The surface this binder covers is a strongly acidic stretch of helix and loop, broken by exposed tryptophans and a few other hydrophobic side chains. It belongs to a DUF2442 domain-containing protein from Gammaproteobacteria, and the binder is a 126-residue nanobody.

The target sequence, which may be one domain of the protein: MNTPIDLKLDGKTVARITACSYETPWATGKVEFEDQSLFKKLIAVTSMSSFDLEMDELGLEDDEEERIWNSKLGELGISWDDLKLDHDGRWAISPADSDSQPIFSPRFYESGFMDWRQ

The starting nanobody: QVQLVESGGGLVQAGGSLRLSCAASGNLLDLITMGWYRQTPGSQRELVATIKSYKNFDAGNTNYVDSVKGRFTISGDNAKNTVYLQMSSLKPEDTAVYYCNLLQLDPEEEKRYRYWGQGTQVTVSS

A model of the two together, with the target as the first chain:
Amino acid sequence: MNTPIDLKLDGKTVARITACSYETPWATGKVEFEDQSLFKKLIAVTSMSSFDLEMDELGLEDDEEERIWNSKLGELGISWDDLKLDHDGRWAISPADSDSQPIFSPRFYESGFMDWRQ
Amino acid sequence: QVQLVESGGGLVQAGGSLRLSCAASGNLLDLITMGWYRQTPGSQRELVATIKSYKNFDAGNTNYVDSVKGRFTISGDNAKNTVYLQMSSLKPEDTAVYYCNLLQLDPEEEKRYRYWGQGTQVTVSS
Repeated sequence: MNTPIDLKLDGKTVARITACSYETPWATGKVEFEDQSLFKKLIAVTSMSSFDLEMDELGLEDDEEERIWNSKLGELGISWDDLKLDHDGRWAISPADSDSQPIFSPRFYESGFMDWRQ
Repeated sequence: QVQLVESGGGLVQAGGSLRLSCAASGNLLDLITMGWYRQTPGSQRELVATIKSYKNFDAGNTNYVDSVKGRFTISGDNAKNTVYLQMSSLKPEDTAVYYCNLLQLDPEEEKRYRYWGQGTQVTVSS
């Protein structure tokens, strides 16, 4: 896949991806956002998704689970609306000299890297 | 207002395979996690596998408990609102009632809604 790659949210380029590699089932790349506030928010949304998976293993009662989940949102500094950024149908990449193609399950890290499924 | 219908359970010899299905219907939202849990008599219900995606279970983010990694695969079919659990290399210890679960998030109401199926028996004989 030719770099640099445009990362698109709702059809609009929000970041550039370089240094791509593939380790089944994930692609990985270094990502640079112009809007650092958006990048930080995406990292937090990624962390919330990871926390959701951890909670599923705990077997908590519904109201206790809801309280802990809401507390984690506050800790990460994200809103309920920010969770819509975790929408697979909103994300695509556009490699150099290629048409845009959808991607799935994008995850964003403080290391400056992201991964996704194709 | 959401209903889950499991199918595919049954009796199988150790080393065999089964495929469970869970079809969801009703007022489905966009942020959904579906999964499989299992329970034996006298024990708490335990997580087996989950798949999370916004409107696309075909490529959803999956998670597995360690005891089933490499043997079980969760997948989905968005057109049918259905998730599957492909179980392979089954062991007597996998004998349990398997329950489908759906968690959906409603950002507008700021609520989490969780639904359970009635369960399907899986019995693995030695």

Residues are numbered sequentially along each chain, with no antibody numbering scheme. Every structure and binding effect here comes from calculation, and none from experiment. Each round makes substitutions in the working design, the best so far, and is compared with it.

Round 1 makes L105Y in CDR3, where the leucine rests against the target's Trp69 and Trp80. The variant underperforms in silico. Tyrosine keeps both neighbours and hydrogen-bonds to target Asp52, but elsewhere the binder's Asn63 loses its hydrogen bond to Glu57, and its Glu108 loses a salt bridge to Lys84. The larger ring may fit only at the expense of other contacts.

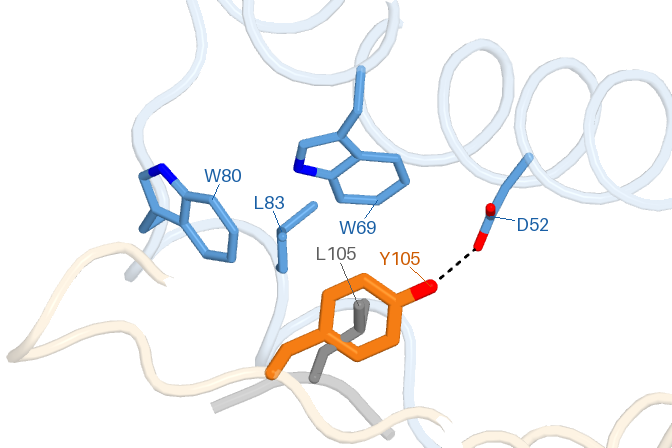
L105Y beside target Asp52, Trp69, Trp80 and Leu83, with the old side chain gray, the new one orange and target residues blue. The close-ups each come from a single predicted structure, whose polar contacts are dashed; a bond that most other predictions lack is treated as absent in the text.

Round 2 pairs Y54M in CDR2 with L105F. Tyr54 only grazes the target's Asp86 and Asp88, while Leu105 lies on the tryptophans. The pair is predicted to be deleterious. Methionine settles against target residues 86 to 88, and phenylalanine keeps leucine's partners. Neither change is isolated, though an aromatic ring at 105 is again part of a loss.

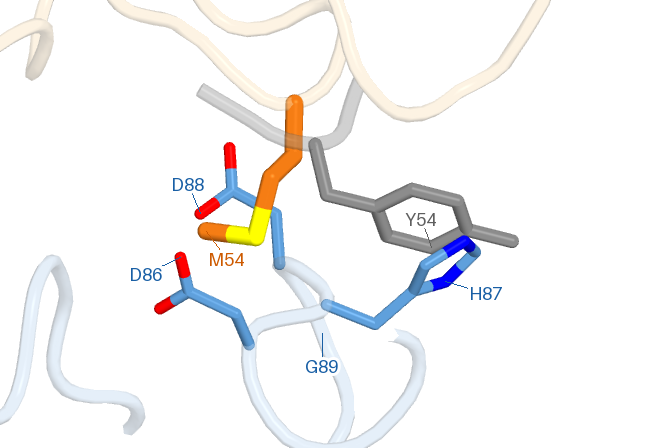
Y54M with target Asp86, His87, Asp88 and Gly89.

Round 3 tests E110Q, at a CDR3 glutamate that leans on target Trp80. The substitution is predicted to be neutral, and the starting design stays. Glutamine makes the same contact, which suggests that the charge matters little here.

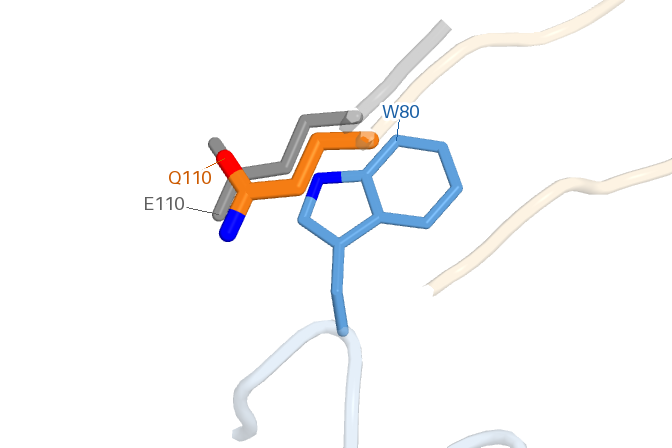
E110Q next to target Trp80.

Round 4 combines T50D in CDR2 with K111W in CDR3. Thr50 brushes the target's Leu53 and Asp56, and Lys111 brushes Trp80. By the model, this variant is far less likely to bind. It yields no reliable placement on the target, so contacts cannot tell us which change is responsible.

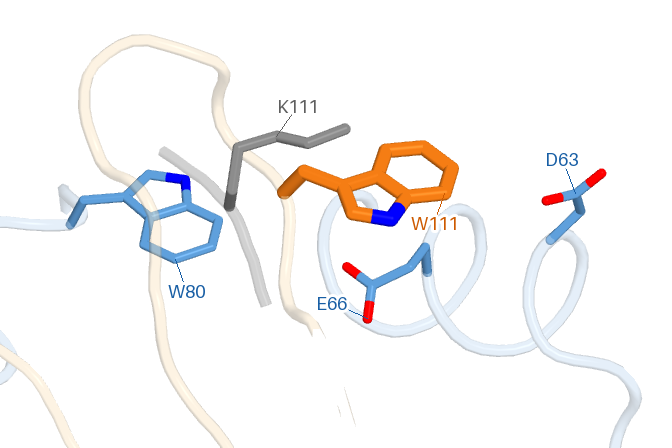
K111W with target Asp63, Glu66 and Trp80.

Round 5 brings T50E and L103K. Thr50 is at the margin of target Leu53 and Asp56, and Leu103 in CDR3 has no lasting partner. The pair outperforms in silico and becomes the working design. Lys103 forms salt bridges with the target's Asp52 and Asp56, while Glu50 lies against Leu53 and Asp56 despite sharing the latter's charge. A positive charge among aspartates is the plausible source of the gain, although the two changes are not separated.

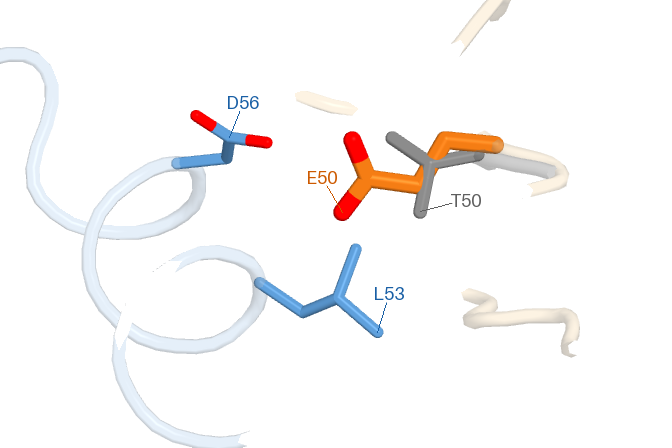
T50E beside target Leu53 and Asp56.

Round 6 makes S53N in CDR2, where the serine now only skims target Asp88. This is predicted to be beneficial and is carried forward. Asparagine comes lightly into range of the target's Asp86, Asp88 and Ser105, but contacts this faint do not explain the gain.

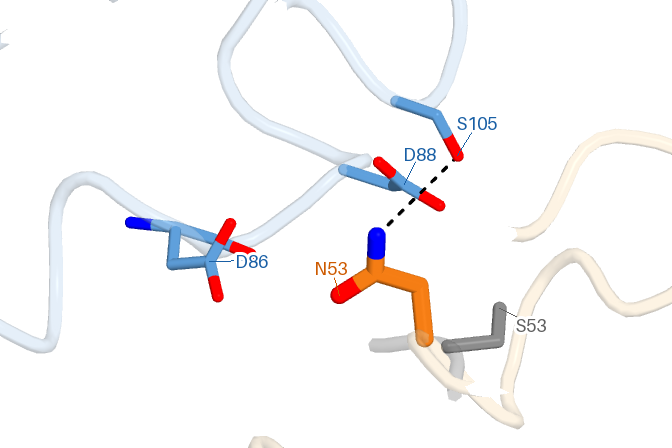
S53N among target Asp86, Asp88 and Ser105.

Round 7 tries N56L, at a CDR2 asparagine that sits on target Phe104. The result is less likely to bind, by the model. Leucine keeps Phe104 and also presses on Asp88. A hydrocarbon side chain may be a poor neighbour for that carboxylate, which needs water or a polar partner.

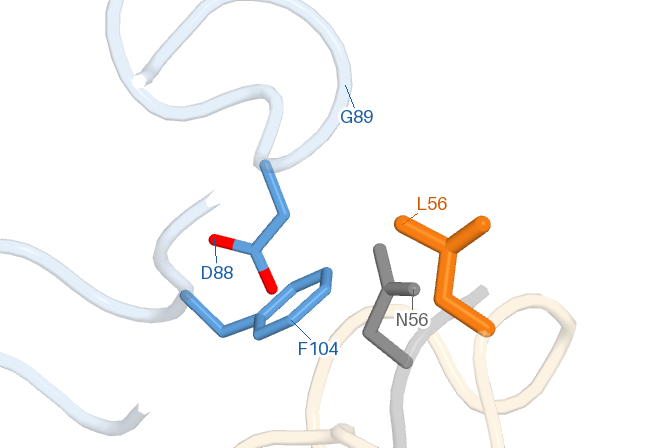
N56L with target Asp88, Gly89 and Phe104.

Round 8 introduces P107F in CDR3, where the proline touches target Lys84. It underperforms badly in silico. Phenylalanine reaches Trp80 and Leu83 as well, but the nanobody shifts, and CDR1 loses its contacts with the target's Leu83, Asp86 and His87. The bulky ring, or the loss of proline's rigidity, probably upsets the wider fit.

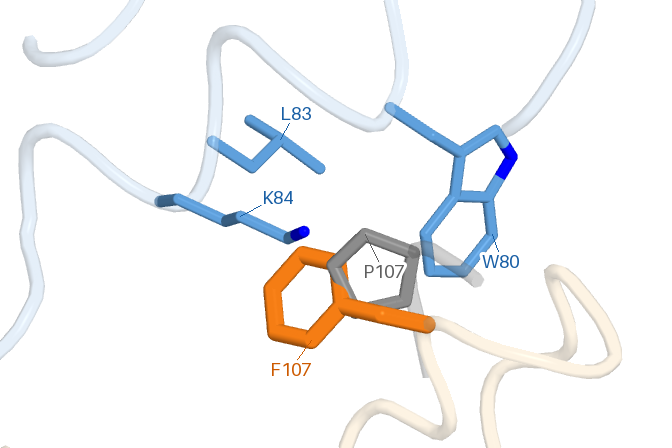
P107F against target Trp80, Leu83 and Lys84.

Round 9 joins A59P in CDR2 to D106V in CDR3. Ala59 makes a backbone hydrogen bond with target Arg117, and Asp106 is in faint contact with Trp80. The combination is predicted to be strongly deleterious. Proline touches Arg117 without the hydrogen bond, valine finds no stable partner, and the binder's Leu31 leaves Leu83 and Asp86. Proline's constrained backbone could be the cause, but so could the valine.

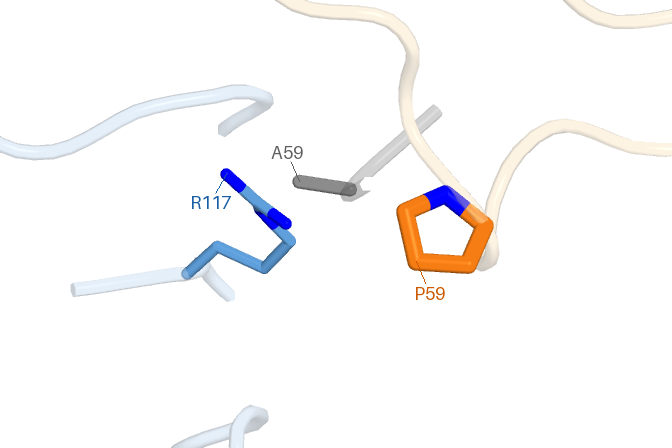
A59P near target Arg117, with the old binder laid onto the new pose.

Round 10 makes D30M and E110S. Asp30 in CDR1 lies on target His87, and Glu110 on Trp80. The variant performs about the same in silico and is not kept. Methionine adds a contact with Asp88, and serine still meets Trp80. Both positions seem tolerant, unless the effects cancel.

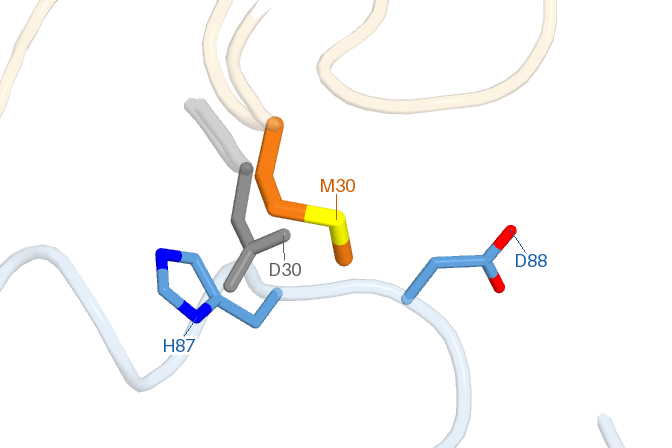
D30M beside target His87 and Asp88.

Round 11 returns to L105Y, this time with K111Y. The leucine contacts both target tryptophans, and the lysine just reaches Trp80. The model makes this design much less likely to bind, and it gives no dependable pose. The loss is larger than for L105Y alone in round 1, which casts suspicion on position 111, though the working design has changed since then.

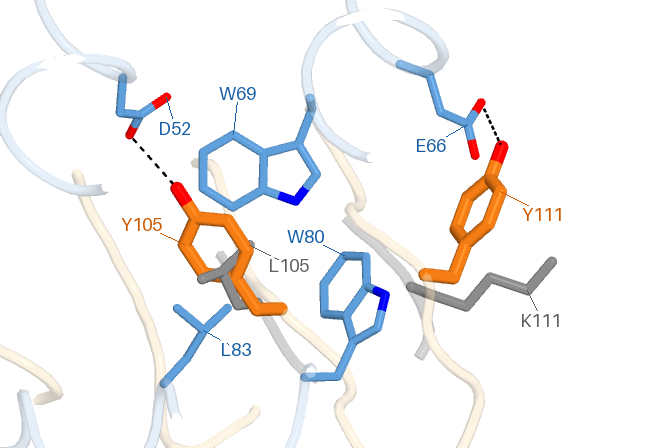
L105Y and K111Y with target Asp52, Glu66, Trp69, Trp80 and Leu83.

Round 12 couples K55D with D106L. Lys55 in CDR2 has no persistent target contact, and Asp106 grazes Trp80. The pair underperforms by a wide margin in silico. Asp55 hydrogen-bonds to the backbone of target Gly89 and Leu106 finds no lasting partner, while the nanobody moves and CDR1 loses contacts. Reversing a charge near the acidic loop may hurt. So may a hydrophobic residue at 106, a feature shared with round 9.

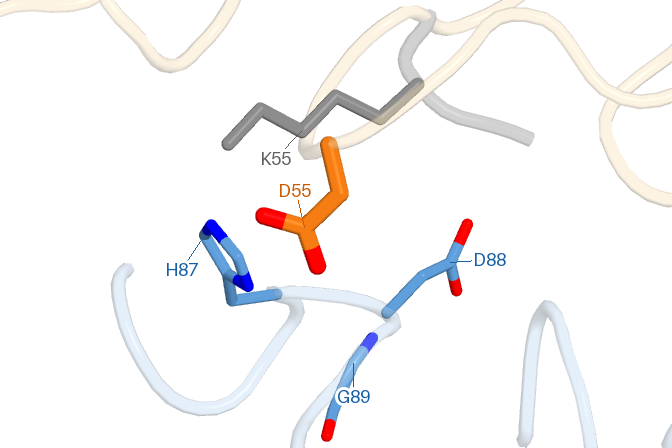
K55D with target His87, Asp88 and Gly89.

Round 13 changes CDR2 with K52H and N56K. In the working design, Lys52 touches the target's Ser49 and Leu53 and forms a salt bridge with Asp86, while Asn56 rests on Phe104. The predicted effect is severely deleterious. Histidine offers Asp86 a hydrogen bond in place of the salt bridge, and Lys56 trades Phe104 for Asp88. A shorter, mostly uncharged side chain at 52 may cost a useful anchor, but neither change is tested alone.

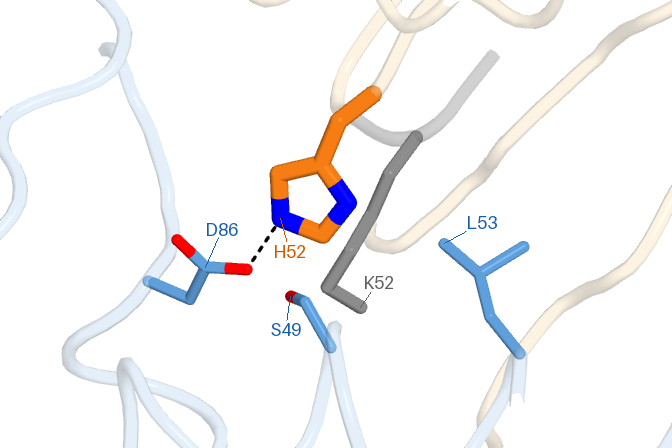
K52H with target Ser49, Leu53 and Asp86.

Round 14 makes K111I, at the lysine on the fringe of target Trp80. This variant is less likely to bind, by the model. Isoleucine touches Trp80 just as lightly, so the contacts leave the loss unexplained. All the replacements tried here remove a positive charge, which may matter near so acidic a target.

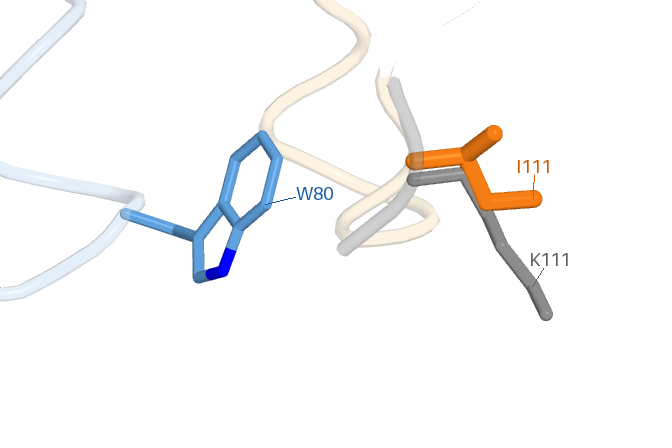
K111I near target Trp80.

Round 15 tests N56D, at the asparagine on target Phe104. It underperforms in silico. Aspartate keeps Phe104 and hydrogen-bonds to the target's Ser105, but it brings a negative charge close to Asp88. Together with the leucine result, this suggests that the site prefers a neutral polar group.

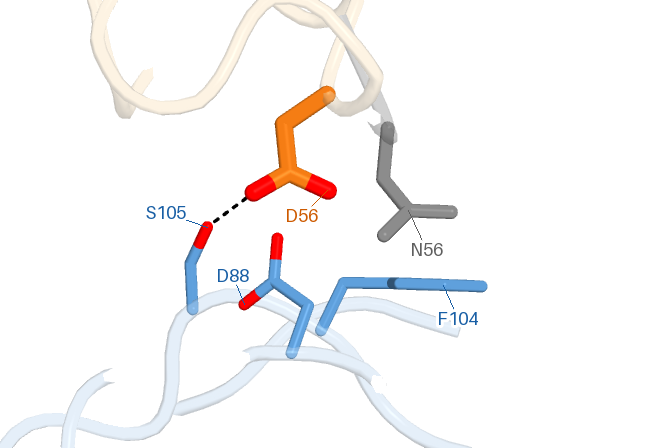
N56D with target Asp88, Phe104 and Ser105, the old binder laid onto the new pose.

Round 16 makes D30H and E50H. Asp30 touches target His87, and Glu50 lies against Leu53 and the like-charged Asp56. The pair is predicted to be beneficial and joins the working design. His30 keeps His87, while His50 keeps both neighbours and hydrogen-bonds to Asp56. Exchanging repulsion for a hydrogen bond probably helps, enough to outweigh the hydrogen bonds that the binder's Asn63 loses, though His30 may contribute too.

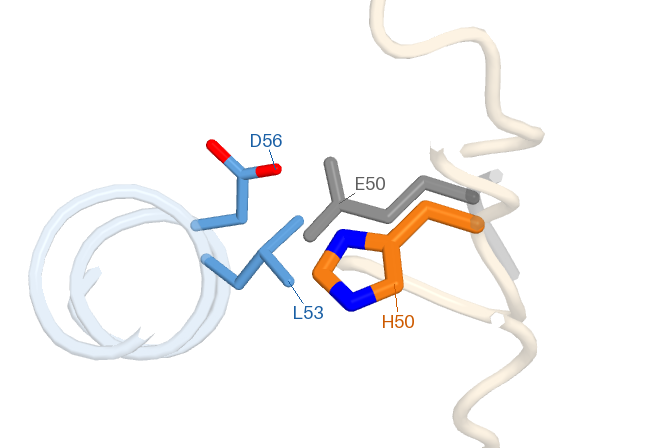
E50H beside target Leu53 and Asp56.

Round 17 restores two starting residues with H30D and K103L. His30 rests on target His87, and Lys103 forms salt bridges with Asp52 and Asp56 and a hydrogen bond to the Asp52 backbone. By the model, binding becomes far less likely. Asp30 retains His87, whereas Leu103 has no steady partner. This points to the lysine, in agreement with round 5, without isolating it.

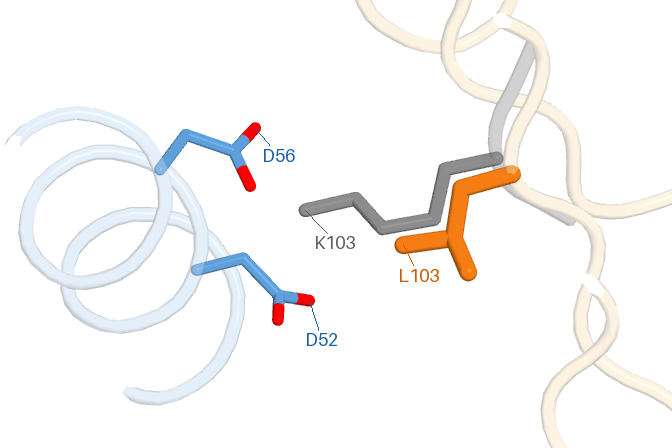
K103L with target Asp52 and Asp56.

The best design overall is that of round 16, carrying D30H, T50H, S53N and L103K. It far outperforms the start in silico, and its interface is predicted with confidence.

Its sequence: QVQLVESGGGLVQAGGSLRLSCAASGNLLHLITMGWYRQTPGSQRELVAHIKNYKNFDAGNTNYVDSVKGRFTISGDNAKNTVYLQMSSLKPEDTAVYYCNLKQLDPEEEKRYRYWGQGTQVTVSS

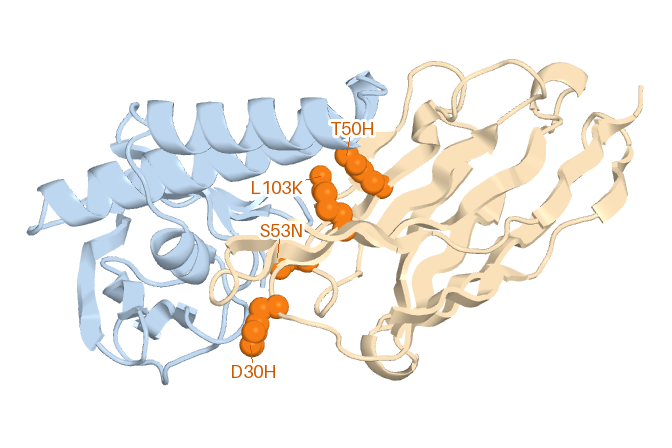
The final complex, with the target pale blue, the binder pale orange and side chains that differ from the start as orange spheres.

The predictions favor a binder that meets this target's acids with positive charge. Lys103, Arg112 and Arg114 pair with the target's Asp52, Asp56 and Glu65, and Lys52 pairs with Asp86. A hydrogen-bonding side chain such as histidine appears to suit position 50, beside target Asp56, and neutral asparagines are favored at binder positions 53 and 56.

Compact hydrophobic side chains supply much of the modelled packing: Leu105 on the tryptophans, Pro107 on target Lys84, and Leu31 on target Leu83, Asp86 and His87. Binder positions 30 and 110 appear more forgiving. The predictions argue against aromatic rings at binder positions 105 and 107, against leucine or aspartate at 56, and against giving up Lys111. Less certainly, they discourage replacing Lys52, Lys55, Ala59 or Asp106. Added local contacts are not enough in these models, especially when CDR1 loses its hold on the target.